# Designing a minibinder for a Cytobacillus nuclease-like protein

The target is a nuclease-like protein from Cytobacillus, possibly a single domain of it.

Target sequence: MIVKSKTKPLLLHQLEALLNRIPDNHSKRRYIEEDYAKQRAGYKGEKSLEYHLSYLPEKDYYIFHDLRLSAGKHYFQIDILILTPFFISILEVKNISGSLYFNPVFTQLVRTIEDTEEGFPDPVKQVKRQAYHLKSWIEEQRFPVPPIEPLVVIGNERSVIKFHPRDKINPQLVIPSSEIPYKINYFTNKYKAEAYSTRQLKKLITKLEISHTPLLTEILQRYQISPAELKQGVQCQKCFPFR

Starting binder sequence: GVKVFRRGDLAEVQLSKPGQNEIVVYLDLYEDVEEQLRNHLRALFSAITERQIEETVRIVRDFLAQ

Predicted structure:
């Protein structure tokens, strides 16, 4: 069952509203348009995984998209959280094109496109850190901690995924999106000890939902635009969805 | 499909099937190549059968014996 669906982010709505109100010849319009295209592409790419998630039986799995939680003084975000009475799986989704080389020695993802190499922060390290923070959050909420299975999912099906010869870890953690249902079924068959009663599970689901803390952005401040620079009409902060 | 190439001290094994990313694993030729490949296949493909593993291992073994 999808408990928290992927929704259009507040930032994307704010960018649309700003583009409708900024003059066509404004010096910052191109910059705002580029940011909007980037945010829209990211949102659309993450929604494409709903097809593969739909192969999970709805009665057996509780699915949360874009969950942002607080652990102590910092926030962490999980692209996809799959909750069962027996285990949790968390998915870090990467929509990256090209040849993707996972090197465990340097903890780096190296992308190659037409002989050009670019380094990215290691998404395996990222999802493991998210798993650590999730464990801490569950403990703070006074729930039992189940097995937590972190995965990196390559959302771009045209990408080539390459592993270092001596890498015994990343091949277990980095999967194509088409492998999601098979990997989750593997965990379902692996974990047989109930961590949560039906009552505990319902309480945890509710706690996850109410604890979600969206990131809020001051859109005019982000681009250093005064209200006076907007098209003629109502010029008030209430005309943008800042509240 | 399975394609195998010798790359110096490594064997490059390209694993592909329709509707999925191509996956490339490298095997260290100075270690147990067949065990390395079995471990990679089990890690990468949760639904893979032992028959499928051994068929892939046989293809790689036959190539490296040339």
């Amino acid at each position: 069952m999808i408990v928290k669906s992927k929704t259009k982010p507040l930032l994307l709505h704010q960018l649309e509203a700003l583009l409708n109100r900024i003059p066509d010849n404004h010096s910052k319009r191109r910059y705002i348009e580029e940011d909007y295209a980037k945010q829209r592409a990211g949102y659309k790419g993450e929604k494409s995984l709903e097809y593969h998630l739909s192969y999970l039986p709805e009665k057996d799995y509780y699915i949360f998209h874009d969950l942002r939680l607080s652990a102590g003084k910092h926030y962490f975000q999980i692209d996809i959280l799959i909750l069962t009475p027996f285990f949790i799986s968390i998915l870090e989704v990467k929509n990256i094109s090209g040849s993707l080389y996972f090197n465990p020695v340097f903890t780096q993802l190296v992308r190659t496109i037409e002989d050009t190499e670019e380094g990215f922060p290691d998404p395996v390290k990222q999802v493991k850190r998210q798993a650590y923070h999730l464990k801490s959050w569950i403990e703070e909420q006074r729930f039992p901690v189940p097995p937590i299975e972190p995965l990196v999912v390559i959302g771009n099906e045209r990408s080539v995924i390459k592993f270092h010869p001596r890498d015994k870890i990343n091949p277990q953690l980095v999967i194509p999106s088409s492998e999601i249902p098979y990997k989750i079924n593997y965990f379902t068959n692996k974990y047989k000890a109930e961590a949560y009663s039906t009552r505990q599970l319902k309480k945890l689901i509710t706690k996850l939902e109410i604890s979600h803390t969206p990131l809020l952005t001051e859109i005019l401040q982000r681009y250093q635009i005064s209200p006076a620079e907007l098209k003629q009409g109502v010029q008030c902060q209430k005309c943008f969805p800042f509240r | 499909g399975v394609k195998v190439f010798r790359r110096g001290d490594l064997a490059e094994v390209q694993l592909s099937k329709p509707g999925q990313n191509e996956i490339v694993v490298y095997l260290d030729l100075y270690e147990d190549v067949e065990e390395q490949l079995r471990n990679h296949l089990r890690a990468l493909f949760s639904a893979i059968t032992e028959r499928q593993i051994e068929e892939t291992v046989r293809i790689v073994r036959d190539f490296l014996a040339q």

All structures here are computed, and every effect on binding is inferred from those models rather than measured.

## The binder's strands and nearby contacts

What happens with Y to R at position 26 of the binder, a strand tyrosine that rests against the target's P165?

Result: Predicted binding is about the same as for the starting design, which remains the incumbent, the best design so far. The mutant docks differently, however. R26 forms a salt bridge with the target's E118, a backbone hydrogen bond with G119 and a contact with F120, while lying near the like charges of K38 and R111. With the pose changed, this says little about arginine at the original site.

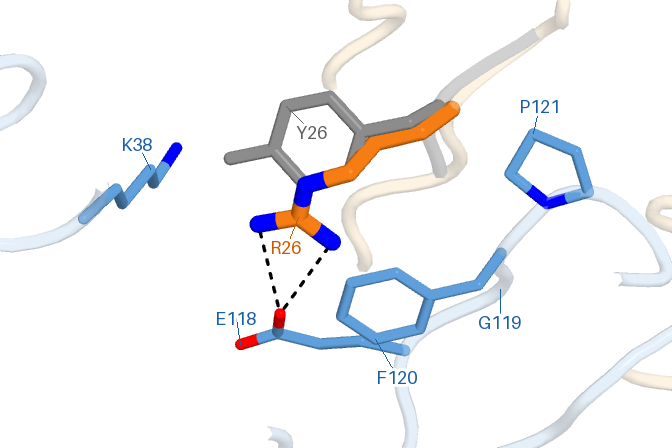
Y to R at position 26, with the old binder laid onto the new pose, the old side chain gray, the new one orange, and target residues K38, E118, G119, F120 and P121 blue. In every panel, a dashed line is a polar contact in that particular model; the text counts only contacts that most of the models share.

What about Q to R at position 20 together with A to E at position 43? The binder's loop residue Q20 touches the target's P176 and hydrogen-bonds to S178 and E179, while A43, in the first helix, sits against P171 and Q172.

Result: The mutant is predicted to bind more weakly, and no reliable docking emerges. Arginine may disrupt the hydrogen bonds, or glutamate may be too large and charged for alanine's place, but the two effects cannot be separated.

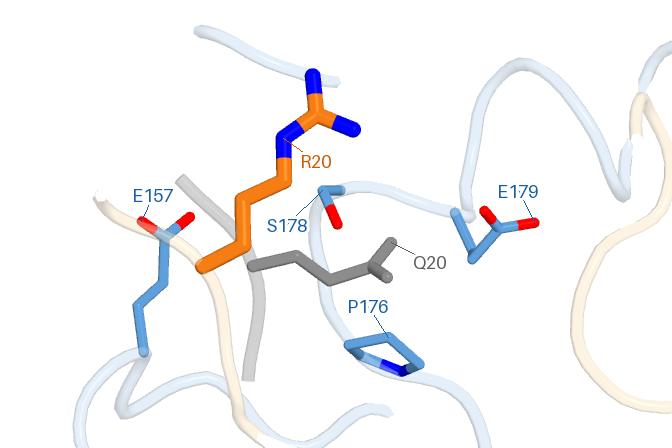
Q to R at position 20, with target residues E157, P176, S178 and E179.

How does L to W at position 10 fare, where the binder's second strand touches the target's P165?

Result: Predicted binding hardly changes, and the incumbent stays. Tryptophan meets the same proline and finds no new partner, suggesting room for a larger side chain but little use for one.

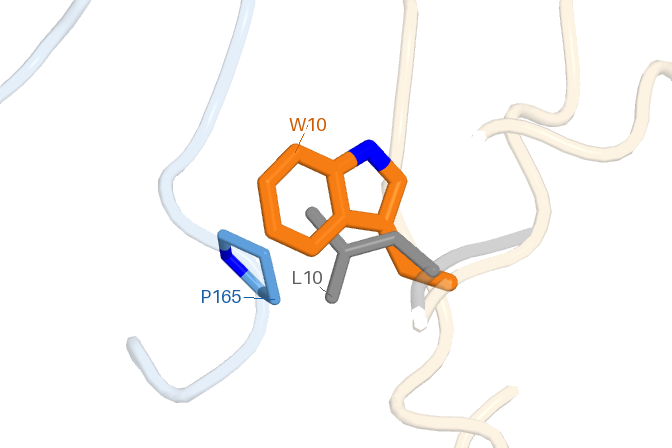
L to W at position 10, beside the target's P165.

What follows from N to L at position 21? This binder loop asparagine hydrogen-bonds to the backbone of the target's N156 and S159 and lies against E157, I161 and P176.

Result: Weaker binding is predicted, with no dependable pose. Leucine is similar in size, but its side chain cannot form hydrogen bonds, so it probably leaves those backbone groups without a partner.

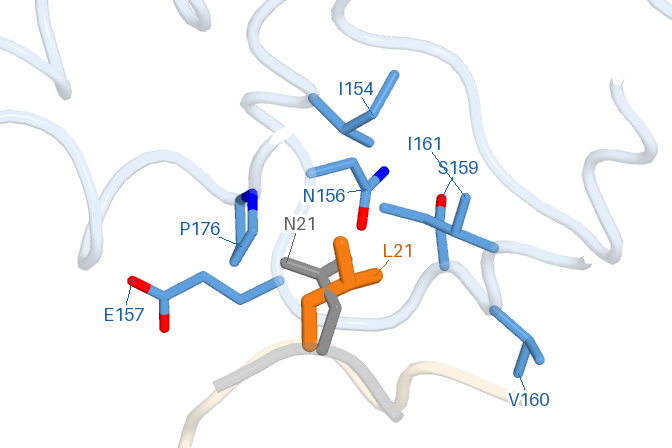
N to L at position 21, among target residues including N156, S159, I161 and P176.

## The hydrophobic patch at F163 and P171

What does L to W at position 44 do? The leucine belongs to the binder's first helix and nestles against the target's F163 and P171.

Result: This mutant is predicted to bind more weakly, and its placement on the target is uncertain. The patch is hydrophobic, but tryptophan's rigid double ring is probably too large for the space.

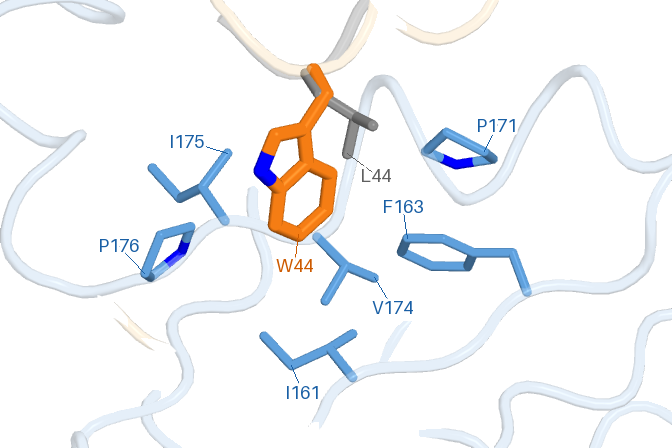
L to W at position 44, with target residues including F163, P171 and V174.

And what of L to I at position 44, replacing that same leucine against F163 and P171?

Result: The mutant is predicted to bind more tightly and becomes the incumbent. I44 keeps both partners. Elsewhere, the binder's Y26 gains contact with the target's K162 and its H40 hydrogen-bonds to the backbone of P165, while Q20 loses its bond to E179. Isoleucine has leucine's volume but branches nearer the backbone, which may let the helix settle more snugly.

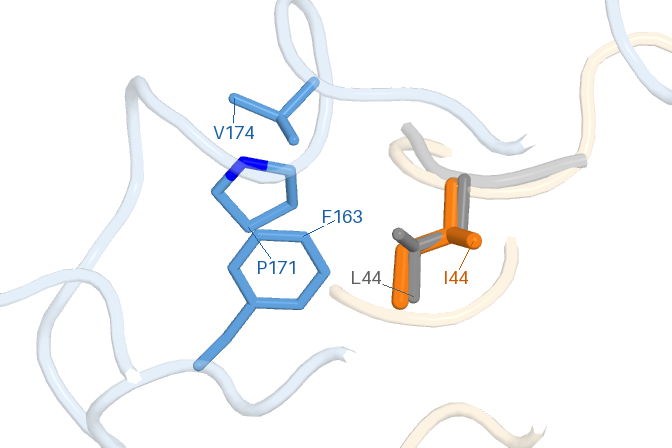
L to I at position 44, with target residues F163, P171 and V174.

## The paired strands and the adjoining loop

How does the design respond to E to M at position 22? The binder's glutamate lies on the target's V160 and shares a backbone hydrogen bond with I161.

Result: Tighter binding is predicted, so M22 joins I44 in the incumbent. The partners are unchanged. Methionine probably makes a better cover for the hydrophobic valine than a charged glutamate does, and the backbone bond needs no particular side chain.

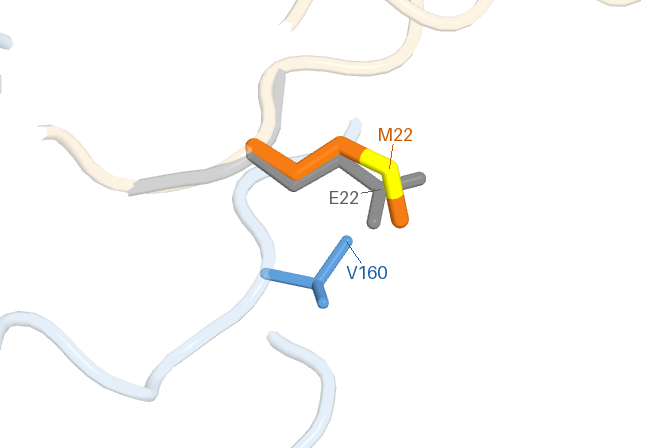
E to M at position 22, beside the target's V160.

What comes of Y to D at position 26 combined with F to R at position 45? The binder's Y26 now contacts the target's K162 and P165 and has a backbone hydrogen bond with F163. Its loop residue F45 only grazes E179.

Result: The pair is predicted to bind much more weakly, and no convincing complex forms in the model. Aspartate cannot reproduce the tyrosine ring's broad contact, and losing phenylalanine might disturb the binder's own packing. Either or both could be responsible.

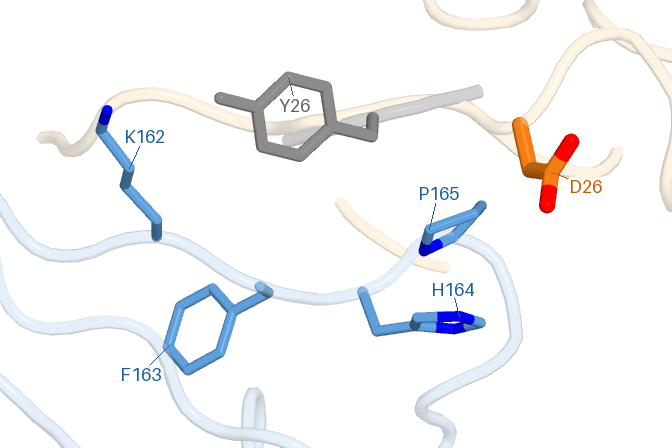
Y to D at position 26, with the mutant laid onto the earlier design's pose beside target residues K162, F163, H164 and P165.

What is the effect of N to M at position 21? The binder's asparagine still hydrogen-bonds to the backbone of the target's N156 and S159 and touches E157, I161 and P176.

Result: The mutant is predicted to bind more weakly than the incumbent. Methionine keeps the packing and also reaches the target's I154, but both hydrogen bonds disappear, and the binder's Q20 loses contact with P176. As with leucine, hydrophobic contact seems a poor trade for those bonds.

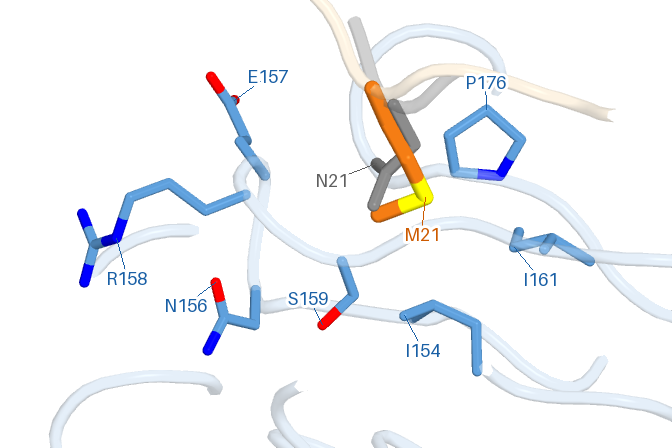
N to M at position 21, among target residues including I154, N156, S159 and P176.

Where does Q to L at position 20 lead, given that in the incumbent this glutamine rests on the target's P176?

Result: The prediction is for weaker binding. Leucine no longer packs against P176 and merely brushes E157 and S178. Those polar neighbours, along with E179, probably suit glutamine's amide better than a branched hydrocarbon.

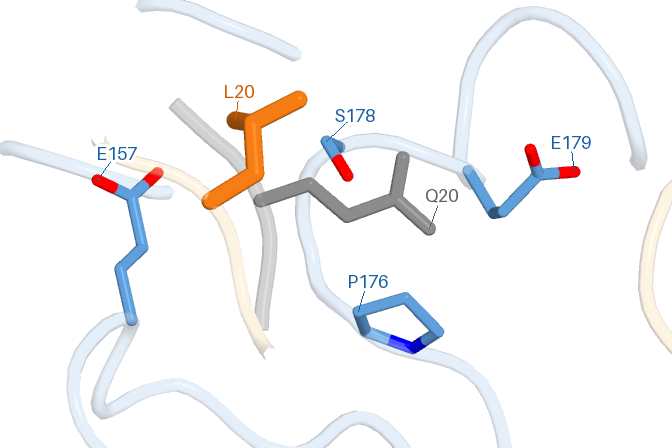
Q to L at position 20, with target residues E157, P176, S178 and E179.

What if N to S at position 21 comes with V to E at position 24? The binder's N21 bonds to the backbone of the target's N156 and S159. V24, in the third strand, pairs through its backbone with I161 and F163 and touches K162.

Result: Much weaker binding is predicted, and the mutant has no trustworthy pose. Serine may be too short to bridge asparagine's partners. Glutamate could in principle attract K162, but it favors strands less than valine does. Neither mutation is tested alone, so the cause stays open.

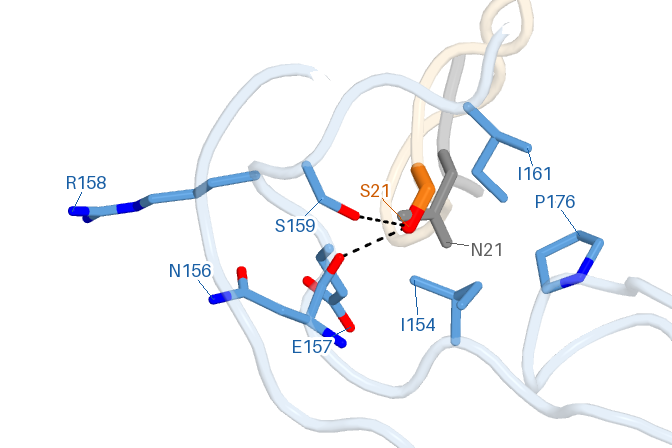
N to S at position 21, among target residues including N156, E157, S159 and I161.

## The binder's helices and the loop between them

How about H to M at position 40 along with F to Y at position 45? The binder's H40, in the first helix, hydrogen-bonds to the backbone of the target's P165, and F45 makes only glancing contact with E179.

Result: This mutant is predicted to bind much more tightly, and both mutations enter the incumbent. M40 gives up the hydrogen bond and packs against P165 and P171. Y45 still only skims E179, while the binder's Q20 regains its hydrogen bond to that residue. A flexible hydrophobic chain plausibly suits the two proline rings, but tyrosine may contribute too, and the credit cannot be divided.

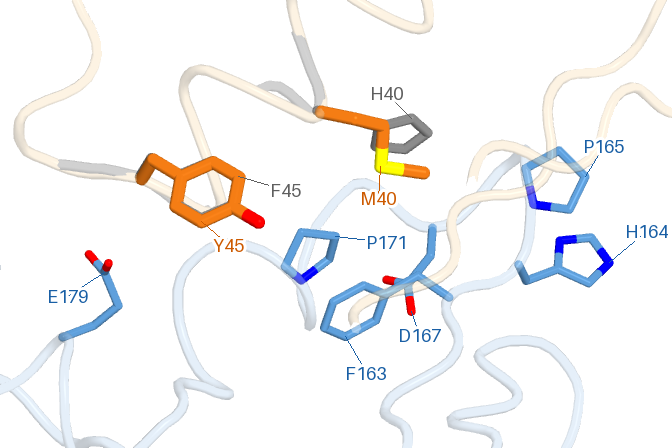
H to M at position 40 and F to Y at position 45, with target residues including F163, P165, P171 and E179.

What does S to E at position 46 bring, where the binder's loop serine sits against the target's Y182 and K183?

Result: The mutant is predicted to bind much more weakly. Yet E46 keeps both contacts, adds Y186 and forms a salt bridge with K183, and the only loss is between the binder's Y26 and the target's Y101. These contacts do not explain the drop. Perhaps the larger, charged side chain strains the loop or is costly to strip of water.

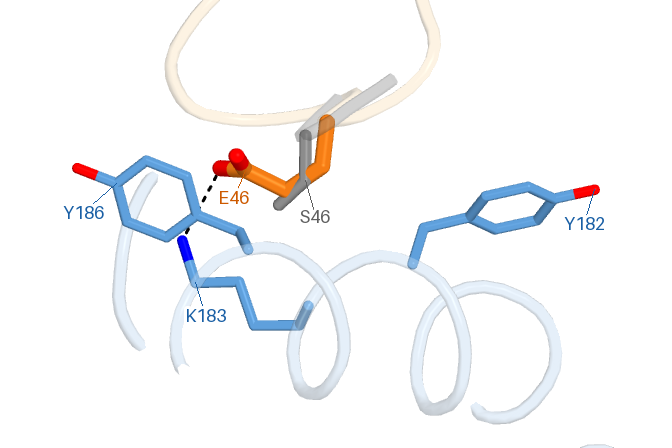
S to E at position 46, with target residues Y182, K183 and Y186.

What happens with N to D at position 39, a residue of the binder's first helix with no steady target contact?

Result: Predicted binding stays about level, so the incumbent is kept. D39 forms a salt bridge with the target's K168. The binder's M40 gains F163 and S46 gains Y186, while Y26 loses Y101 and A43 loses Q172. These shifts may cancel, and a salt bridge at an interface's edge often adds little.

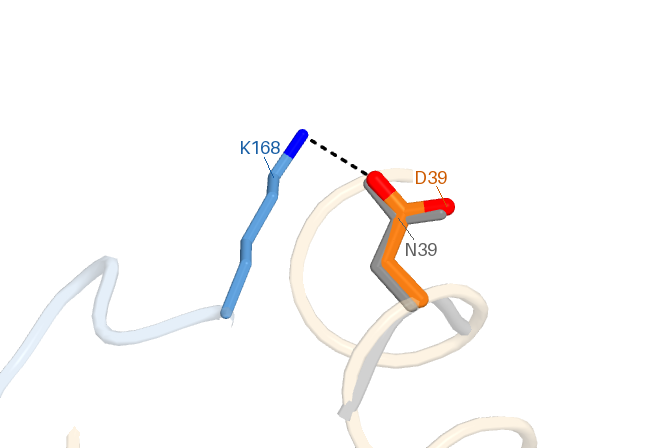
N to D at position 39, beside the target's K168.

How does E to D at position 55 turn out, in the binder's second helix and without a lasting target contact?

Result: The mutant is predicted to bind about as tightly as the incumbent, which stays. D55 has no steady partner either, though the binder's Y26 loses contact with the target's Y101. Shortening a side chain away from the interface, with its charge intact, would be expected to matter little.

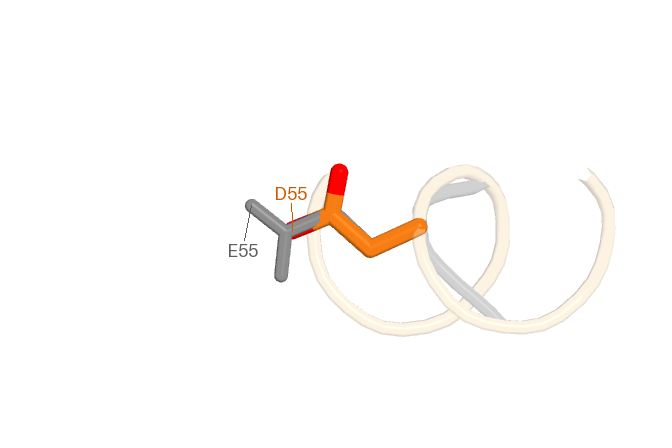
E to D at position 55, with no target residue close enough to be drawn.

## What the target favors

The best design carries four mutations: E to M at position 22, H to M at position 40, L to I at position 44 and F to Y at position 45. It has a confidently modelled interface and is predicted to bind much more tightly than the starting design.

Final binder sequence: GVKVFRRGDLAEVQLSKPGQNMIVVYLDLYEDVEEQLRNMLRAIYSAITERQIEETVRIVRDFLAQ

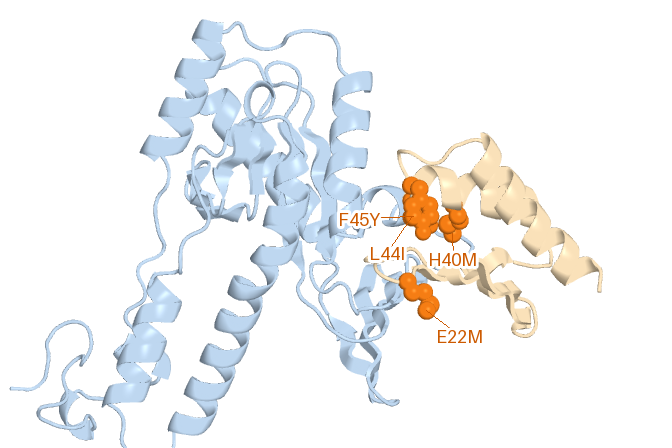
The whole final complex, with the target pale blue, the binder pale orange and the side chains that differ from the start as orange spheres.

The predictions favor a binder that pairs its backbone with the target's strand at I161 and F163, using positions 22, 24 and 26. Along that stretch they favor methionine at 22 over the target's V160, and the best design retains valine at 24 and tyrosine at 26. In the preceding loop, they favor polar amides: asparagine at 21 to bond with the backbone of the target's N156 and S159, and glutamine at 20 beside P176, S178 and E179.

The target's F163, P165 and P171 appear to want moderately sized hydrophobic side chains. Isoleucine is favored at binder position 44, and methionine at 40 is favored in combination with tyrosine at 45. Small residues at 43 and 46 complete the modelled contact, whereas the mutations tried at 10, 39 and 55 make little difference.

The models argue against hydrophobic replacements at 20 or 21, tryptophan at 44 and glutamate at 46. They also caution against choosing a charge just because an opposite one is near, since no mutant that gains a salt bridge here is predicted to bind more tightly.